Our target is a DUF2344 domain-containing protein, or possibly one domain of it, from an unclassified member of Candidatus Omnitrophota. Its binding site brings together a stretch of strand, the face of a helix and neighbouring loops, with hydrophobic side chains lying among lysines and arginines.

Here is the target: MNDIKFPLKVRFYKGNDMRYFSALDLVRVFERALRRTSLPLYFTKGFSPRVKMSFSRALKLGVEGEIEVTFYFTREISADELKGKLSSQLPDGLIMAD

And here is the starting binder, a nanobody of 124 residues: QVKLEESGGGLVQAGGSLRLSCAASERIDDDDAVAWFRQAPGAEREFVAVIRWSDGSTYYADSVKGRFTISRDNAKVTVYLQMNNLKREDTAVYFCAVGEINIHTGIAELYDYWGQGTQVTVSS

Co-folded model of the target and the binder:
Amino acid sequence: MNDIKFPLKVRFYKGNDMRYFSALDLVRVFERALRRTSLPLYFTKGFSPRVKMSFSRALKLGVEGEIEVTFYFTREISADELKGKLSSQLPDGLIMAD
Amino acid sequence: QVKLEESGGGLVQAGGSLRLSCAASERIDDDDAVAWFRQAPGAEREFVAVIRWSDGSTYYADSVKGRFTISRDNAKVTVYLQMNNLKREDTAVYFCAVGEINIHTGIAELYDYWGQGTQVTVSS
Repeated sequence: MNDIKFPLKVRFYKGNDMRYFSALDLVRVFERALRRTSLPLYFTKGFSPRVKMSFSRALKLGVEGEIEVTFYFTREISADELKGKLSSQLPDGLIMAD
Repeated sequence: QVKLEESGGGLVQAGGSLRLSCAASERIDDDDAVAWFRQAPGAEREFVAVIRWSDGSTYYADSVKGRFTISRDNAKVTVYLQMNNLKREDTAVYFCAVGEINIHTGIAELYDYWGQGTQVTVSS
């Protein structure tokens, strides 16, 4: 039950000042934004649980471009629902594609 | 909770080879990654290599690329690090770790499950 996770793969454009964020900084940005949505997030099981996410490719510092990330939820979430709730929580320079 | 046990460390001459093993106590989730890190005395823990469990894709630190190979055996739930052409600089305790946030490289903060480590010592 709490180990069931529903993946949702999403693309973002990373530009402006966001291209200078480290991979860990970007993970933290997504974590904070997702926590503000009240969506039913899936968390990792370690000692310090984090919002689970998986990137399709290595993130490159200083490079503008598309990134693809999978977020995980405890129920199925549509791309439209995610976009509606997450877009306003993201900083300038990180824009959901679609 | 997965528990990890490293083995295969030891003393080896420069230019030699070792194979490290990391046995997991339970199945690794397809969404997870398994990595090797190392730490020399007085130094910070350093990323070595990572394998994504789902498709076996790998990524290596520049310092070991071409000399080390990470691999897995799904049936034994075991990850290996084949270390060839060892150098004095490779002397360290080697740790296996499982990460539930997959970024295709090793940032130790993102790894929640760690083994106890196995010592590798490369003599001149």

Residues are numbered sequentially along each chain, not by an antibody scheme. Every structure and outcome here is computed, and none has been confirmed by experiment.

At the start, the binder's CDR1 aspartates form salt bridges with target Lys5 and Lys52, while CDR3 pairs with the strand and reaches the helix. Each mutant is made from the best design so far, which I'll call the template.

It seems from the prediction that the Asn102Ser/Asp112Glu mutant binds about as strongly as the template. Binder position 102 hydrogen-bonds to target Met53 and Phe55 backbone to backbone, which serine can do too. At 112, glutamate gives up packing on target Gly46 and only grazes Thr44 and Arg50. We keep neither edit.

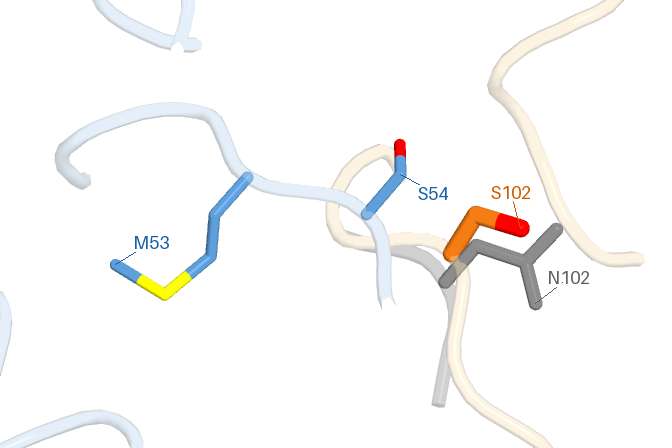
Asn102Ser is shown with the old side chain in gray, the new one in orange, and target Met53 and Ser54 in blue. Here and below, any dashes link polar atoms that lie close in one sampled model; the text counts only contacts that most of the models share.

Once Ile107Val/Tyr113Gln is made, the binder is predicted to grip about as tightly as the template, which stays in place. The smaller valine still rests against target Leu24. Binder Tyr113 only brushes target Lys45 and Gly46, so there is probably little to lose when glutamine lets go.

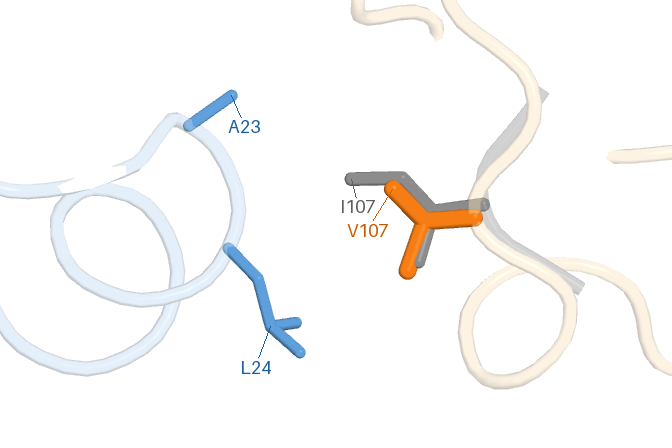
Ile107Val is shown beside target Ala23 and Leu24.

For Ile103Val/His104Asn, we'd expect stronger binding than the template's. In CDR3, valine keeps the contact with target Phe55 and adds Ala23 on the helix. Histidine hydrogen-bonds to the backbone of target Phe55 and Ser56, whereas asparagine bonds to that of Phe55 and Arg57. The smaller side chains may fit more snugly, though we can't divide the credit. Both edits enter the template.

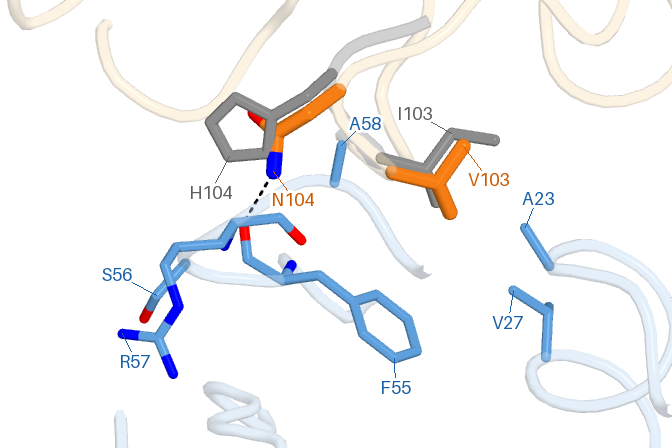
Ile103Val/His104Asn is shown with target Ala23, Val27 and Phe55 through Ala58.

The Asp29Pro/Asn102Ile mutant seems, as modelled, to bind about as strongly as the template. Proline removes CDR1 Asp29's salt bridge with target Lys5, while isoleucine preserves the backbone pairing with target Met53 and Phe55. Again, that pairing appears to accommodate a different side chain. Neither edit is kept.

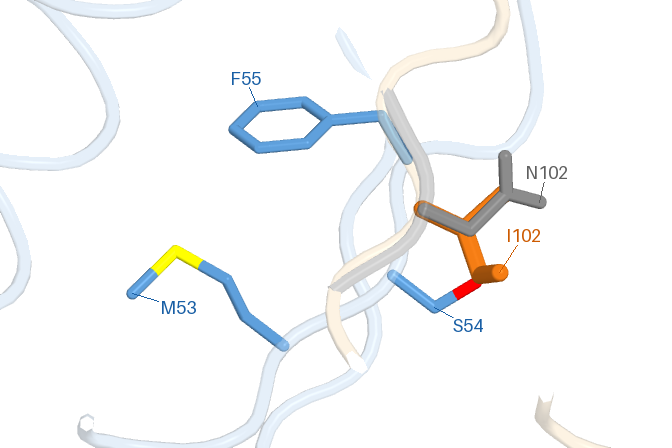
Asn102Ile is shown along target Met53, Ser54 and Phe55.

With Asp29Thr made, the predicted grip is looser than the template's. Neutral threonine loses the salt bridge with target Lys5 and finds no lasting replacement. But the proline mutant loses that bridge too without an overall cost, so either something compensates there or the bridge isn't the whole explanation. Asp29 stays.

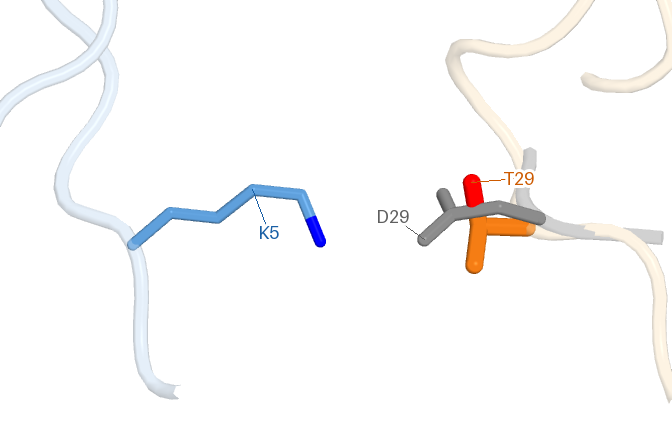
Asp29Thr is shown near target Lys5.

For Leu110Pro/Asp112Asn, we'd expect far weaker binding. In the template, Leu110 lies against target Leu24, Val27 and Arg50, and Asp112 against target Gly46. The mutant can't be placed reliably, so we have no new contacts to read. Proline may both remove hydrophobic packing and distort CDR3, but asparagine could contribute too. We drop both.

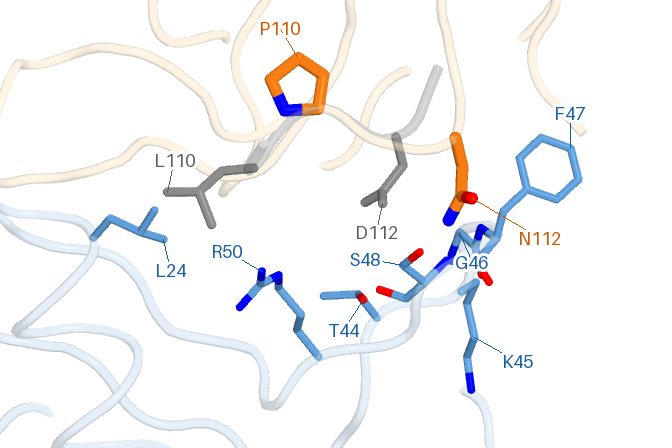
Leu110Pro/Asp112Asn is laid onto the template's pose, with target Leu24, Thr44 through Ser48, and Arg50.

It seems that Asp112Thr binds more strongly than the template in the prediction. This CDR3 residue shifts its packing from target Gly46 to Lys45. Nearby, binder Glu109 gains packing on target Arg50 as binder Leu110 loses it, and binder Glu100 gives up its hydrogen bond to the target's Gly46 backbone. A small, neutral, polar side chain may suit this loop, despite the positive charges around it. Thr112 is carried forward.

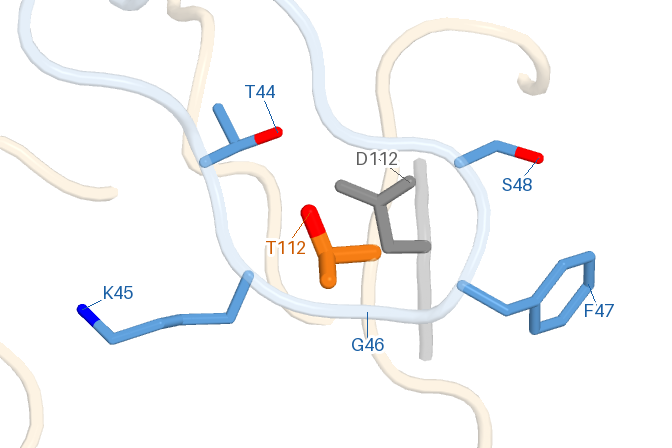
Asp112Thr is shown beside target Thr44 through Ser48.

Once Ile101Leu is made, the binder is expected to grip far more loosely. Isoleucine in CDR3 nestles against target Val27, Thr44 and Arg50, while leucine meets Arg50 and Met53. Further along, binder Val103 loses target Ala23, and binder Asn104 loses its hydrogen bonds to the target backbone. Simply moving a side-chain branch appears to unsettle the neighbouring stretch of loop. We keep isoleucine.

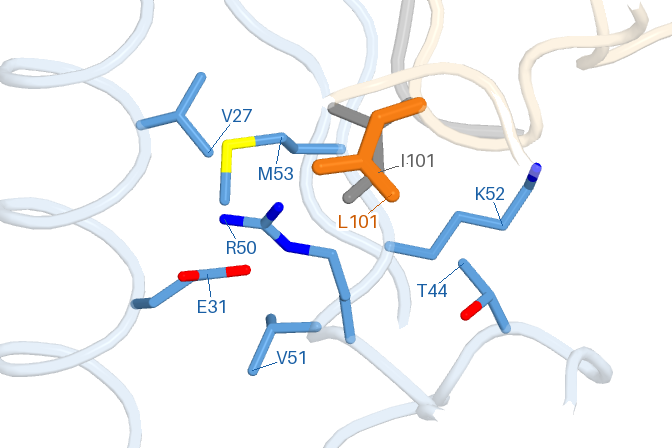
Ile101Leu is shown among target Val27, Glu31, Thr44 and Arg50 through Met53.

For Ala33Ser/Ser57Arg, we'd expect binding to be stronger than the template's. Position 33 in CDR1 has no consistent target contact before or after. In CDR2, Ser57 has none either, and the new arginine sits near the target's own Arg57, a like charge. Binder Leu110 regains its packing on target Arg50, but the contacts don't really explain the gain. Both edits join the template.

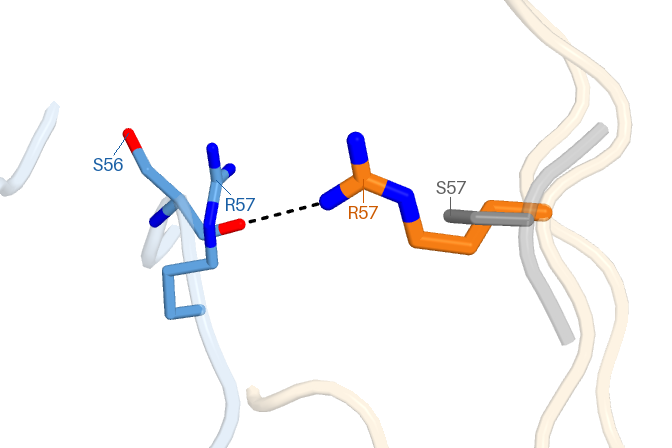
The binder's Ser57Arg is shown with target Ser56 and Arg57.

The Leu110Asp mutant seems, by computation, to bind far less strongly. Leucine covers target Leu24, Val27 and Arg50, and with aspartate no dependable binding arrangement emerges. This edit stands alone, so it points directly to position 110, where a short, charged side chain is probably a poor partner for the hydrophobic helix face. Leucine stays.

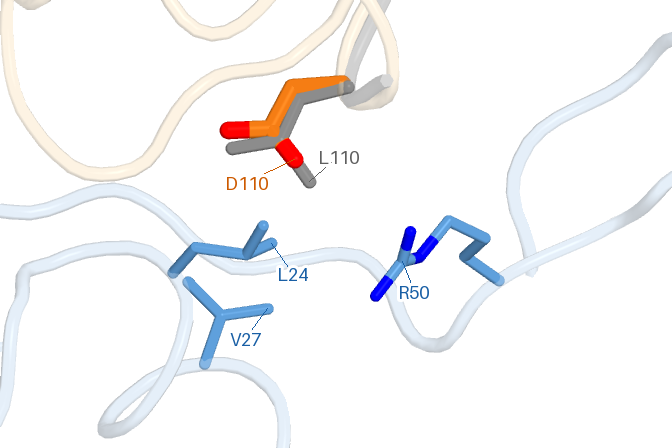
Leu110Asp is laid onto the template's pose beside target Leu24, Val27 and Arg50.

With Asp32Gly/Ile101Leu in place, the modelled grip is far looser. Glycine removes the CDR1 charge that pairs with target Lys52, and leucine replaces the isoleucine lying against target Val27, Thr44 and Arg50. Where this mutant sits is uncertain. Since Ile101Leu is very costly alone, we can't tell what glycine adds, and we keep neither.

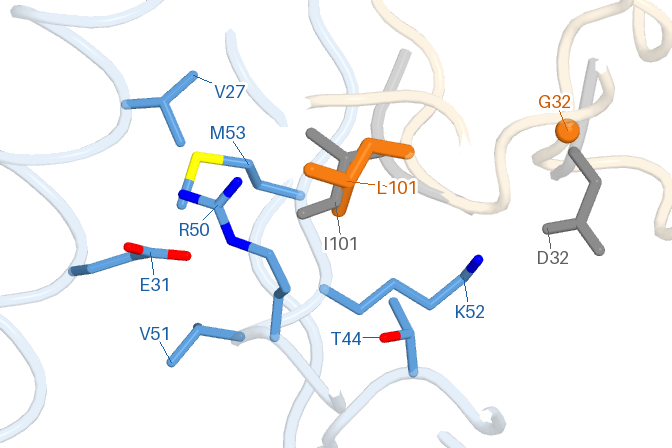
Asp32Gly/Ile101Leu is shown with target Val27, Glu31, Thr44 and Arg50 through Met53.

For Thr112Ile, we'd expect much weaker binding than the template's. Threonine rests on target Lys45, whereas the isoleucine mutant yields no trustworthy complex. Both side chains branch close to the backbone, so the extra bulk or the missing hydroxyl is the likelier cause. Threonine remains.

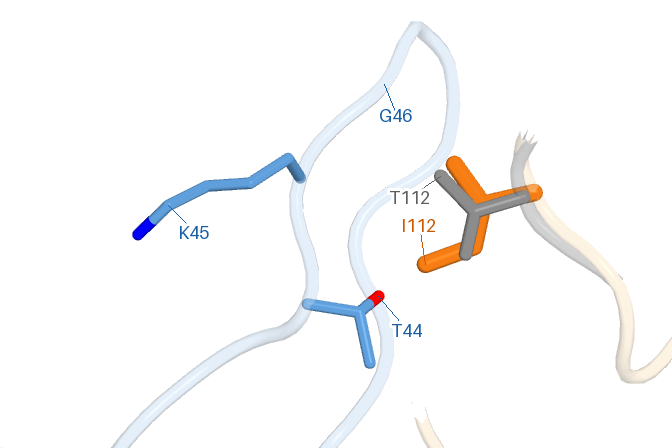
Thr112Ile is laid onto the template's pose next to target Thr44, Lys45 and Gly46.

It seems from the prediction that Ile101Arg/Asn102Ile binds far less strongly. The template packs Ile101 against target Val27, Thr44 and Arg50 and pairs Asn102 with the strand, but the mutant has no convincing placement. Isoleucine at 102 is tolerated in an earlier mutant, so suspicion falls on the long, positive arginine near target Arg50, although that edit isn't isolated. Both are set aside.

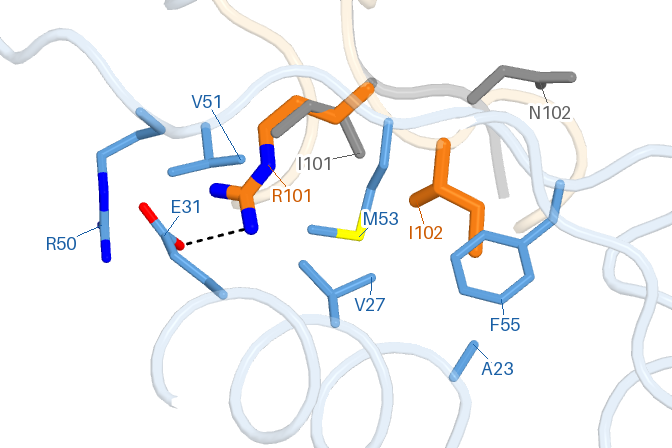
Ile101Arg/Asn102Ile is shown with target residues including Val27, Glu31, Arg50, Met53 and Phe55.

Once Asn104Leu/Thr112Asp is made, the binder is predicted to hold on much more loosely. Leucine's side chain can't reproduce asparagine's hydrogen bonds to the backbone of target Phe55 and Arg57, and it only skims Ser56 and Ala58. Aspartate trades packing on target Lys45 for a salt bridge with Arg50, while binder Glu109 loses its bridge with target Arg28. Both edits may hurt, since the second reverses an earlier gain. The template is unchanged.

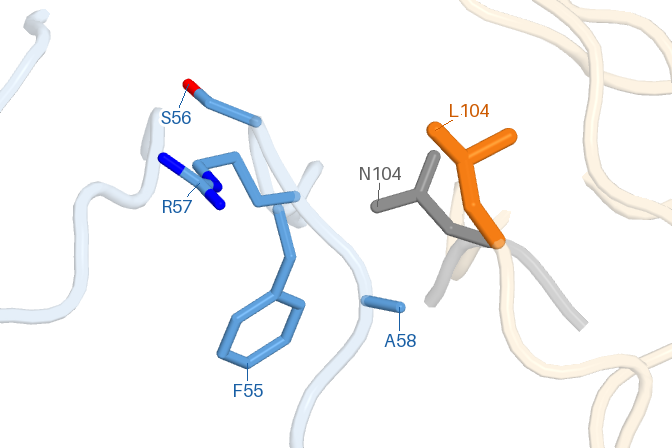
Asn104Leu is shown beside target Phe55 through Ala58.

For Glu109Trp, we'd expect binding to be far weaker. This CDR3 glutamate forms salt bridges with target Arg28 and Arg50 and leans on Leu24. With tryptophan, the binder can't be positioned with any confidence, plausibly because the charge is gone and a large ring must be accommodated. We keep glutamate.

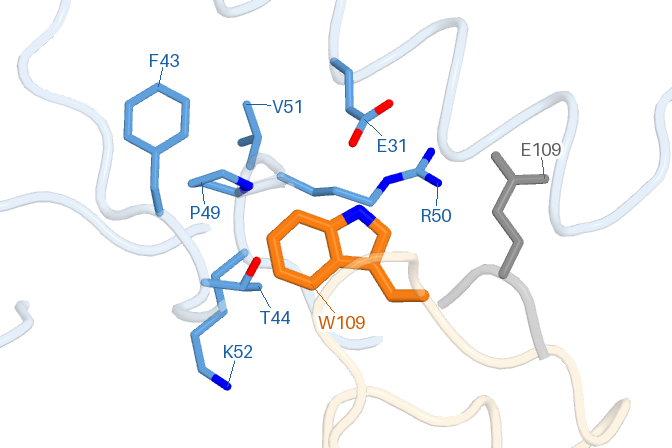
Glu109Trp is laid onto the template's pose, with target Glu31, Phe43, Thr44 and Pro49 through Lys52.

The Arg52Gln mutant seems, as modelled, to bind about as strongly as the template. Arginine in CDR2 hydrogen-bonds to the backbone of target Ser56, and glutamine makes no persistent contact. Binder Leu110 also slips off target Arg50. Those contacts appear dispensable here, but the edit isn't adopted.

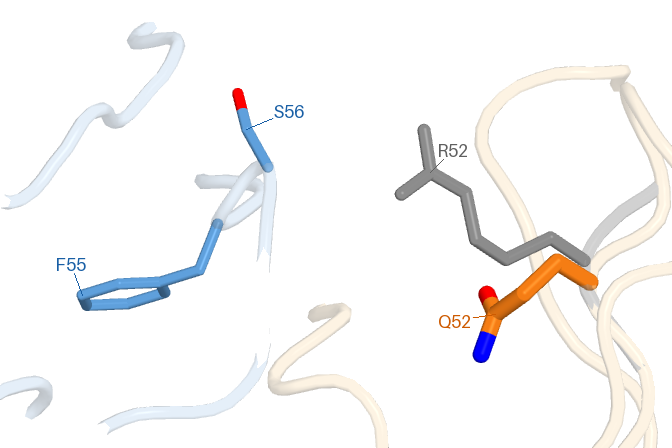
The binder's Arg52Gln is shown near target Phe55 and Ser56.

With Asn104Ser/Leu110Ser made, the predicted grip is far looser than the template's, and no reliable complex emerges. Serine may be too short to reach the backbone of target Phe55 and Arg57 from position 104, and too small and polar to cover target Leu24 and Val27 from 110. We can't separate the effects, and neither edit is kept.

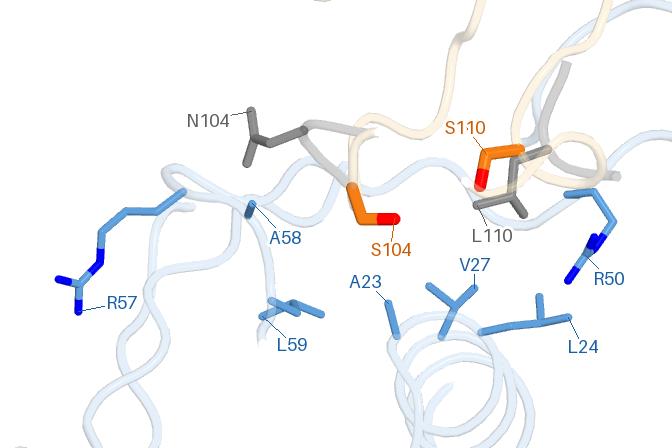
Asn104Ser/Leu110Ser is shown with target Ala23, Leu24, Val27, Arg50 and Arg57 through Leu59.

The best design overall therefore carries Ala33Ser/Ser57Arg/Ile103Val/His104Asn/Asp112Thr. It is predicted to bind far more strongly than the starting nanobody, with moderate confidence in the modelled interface.

Here is its sequence: QVKLEESGGGLVQAGGSLRLSCAASERIDDDDSVAWFRQAPGAEREFVAVIRWSDGRTYYADSVKGRFTISRDNAKVTVYLQMNNLKREDTAVYFCAVGEINVNTGIAELYTYWGQGTQVTVSS

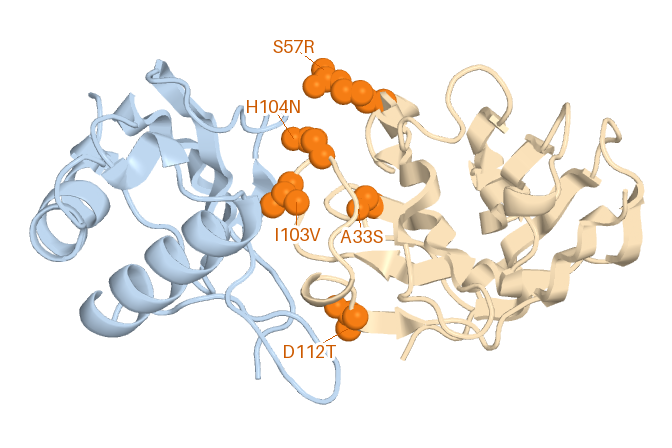
The whole final complex is shown with the target in pale blue, the binder in pale orange, and side chains that differ from the start as orange spheres.

So what does this target want from a binder? The predictions favor an interface carried by CDR3, with isoleucine at 101 and leucine at 110 against the patch around target Leu24 and Val27, and glutamate at 109 to meet target Arg28 and Arg50. They favor compact, hydrophobic Val103 together with hydrogen-bonding Asn104, and small, polar threonine at 112. Binder position 102 pairs with the strand through its backbone and seems less particular about its side chain.

Outside CDR3, the predictions support keeping the CDR1 aspartates facing target Lys5 and Lys52, and they favor binder Ser33 with Arg57 for reasons that remain unclear. What they advise against in the binder is aspartate in place of Leu110, a bulky aromatic in place of Glu109, a larger hydrophobic residue such as isoleucine at 112, and even the modest change of shape from isoleucine to leucine at 101.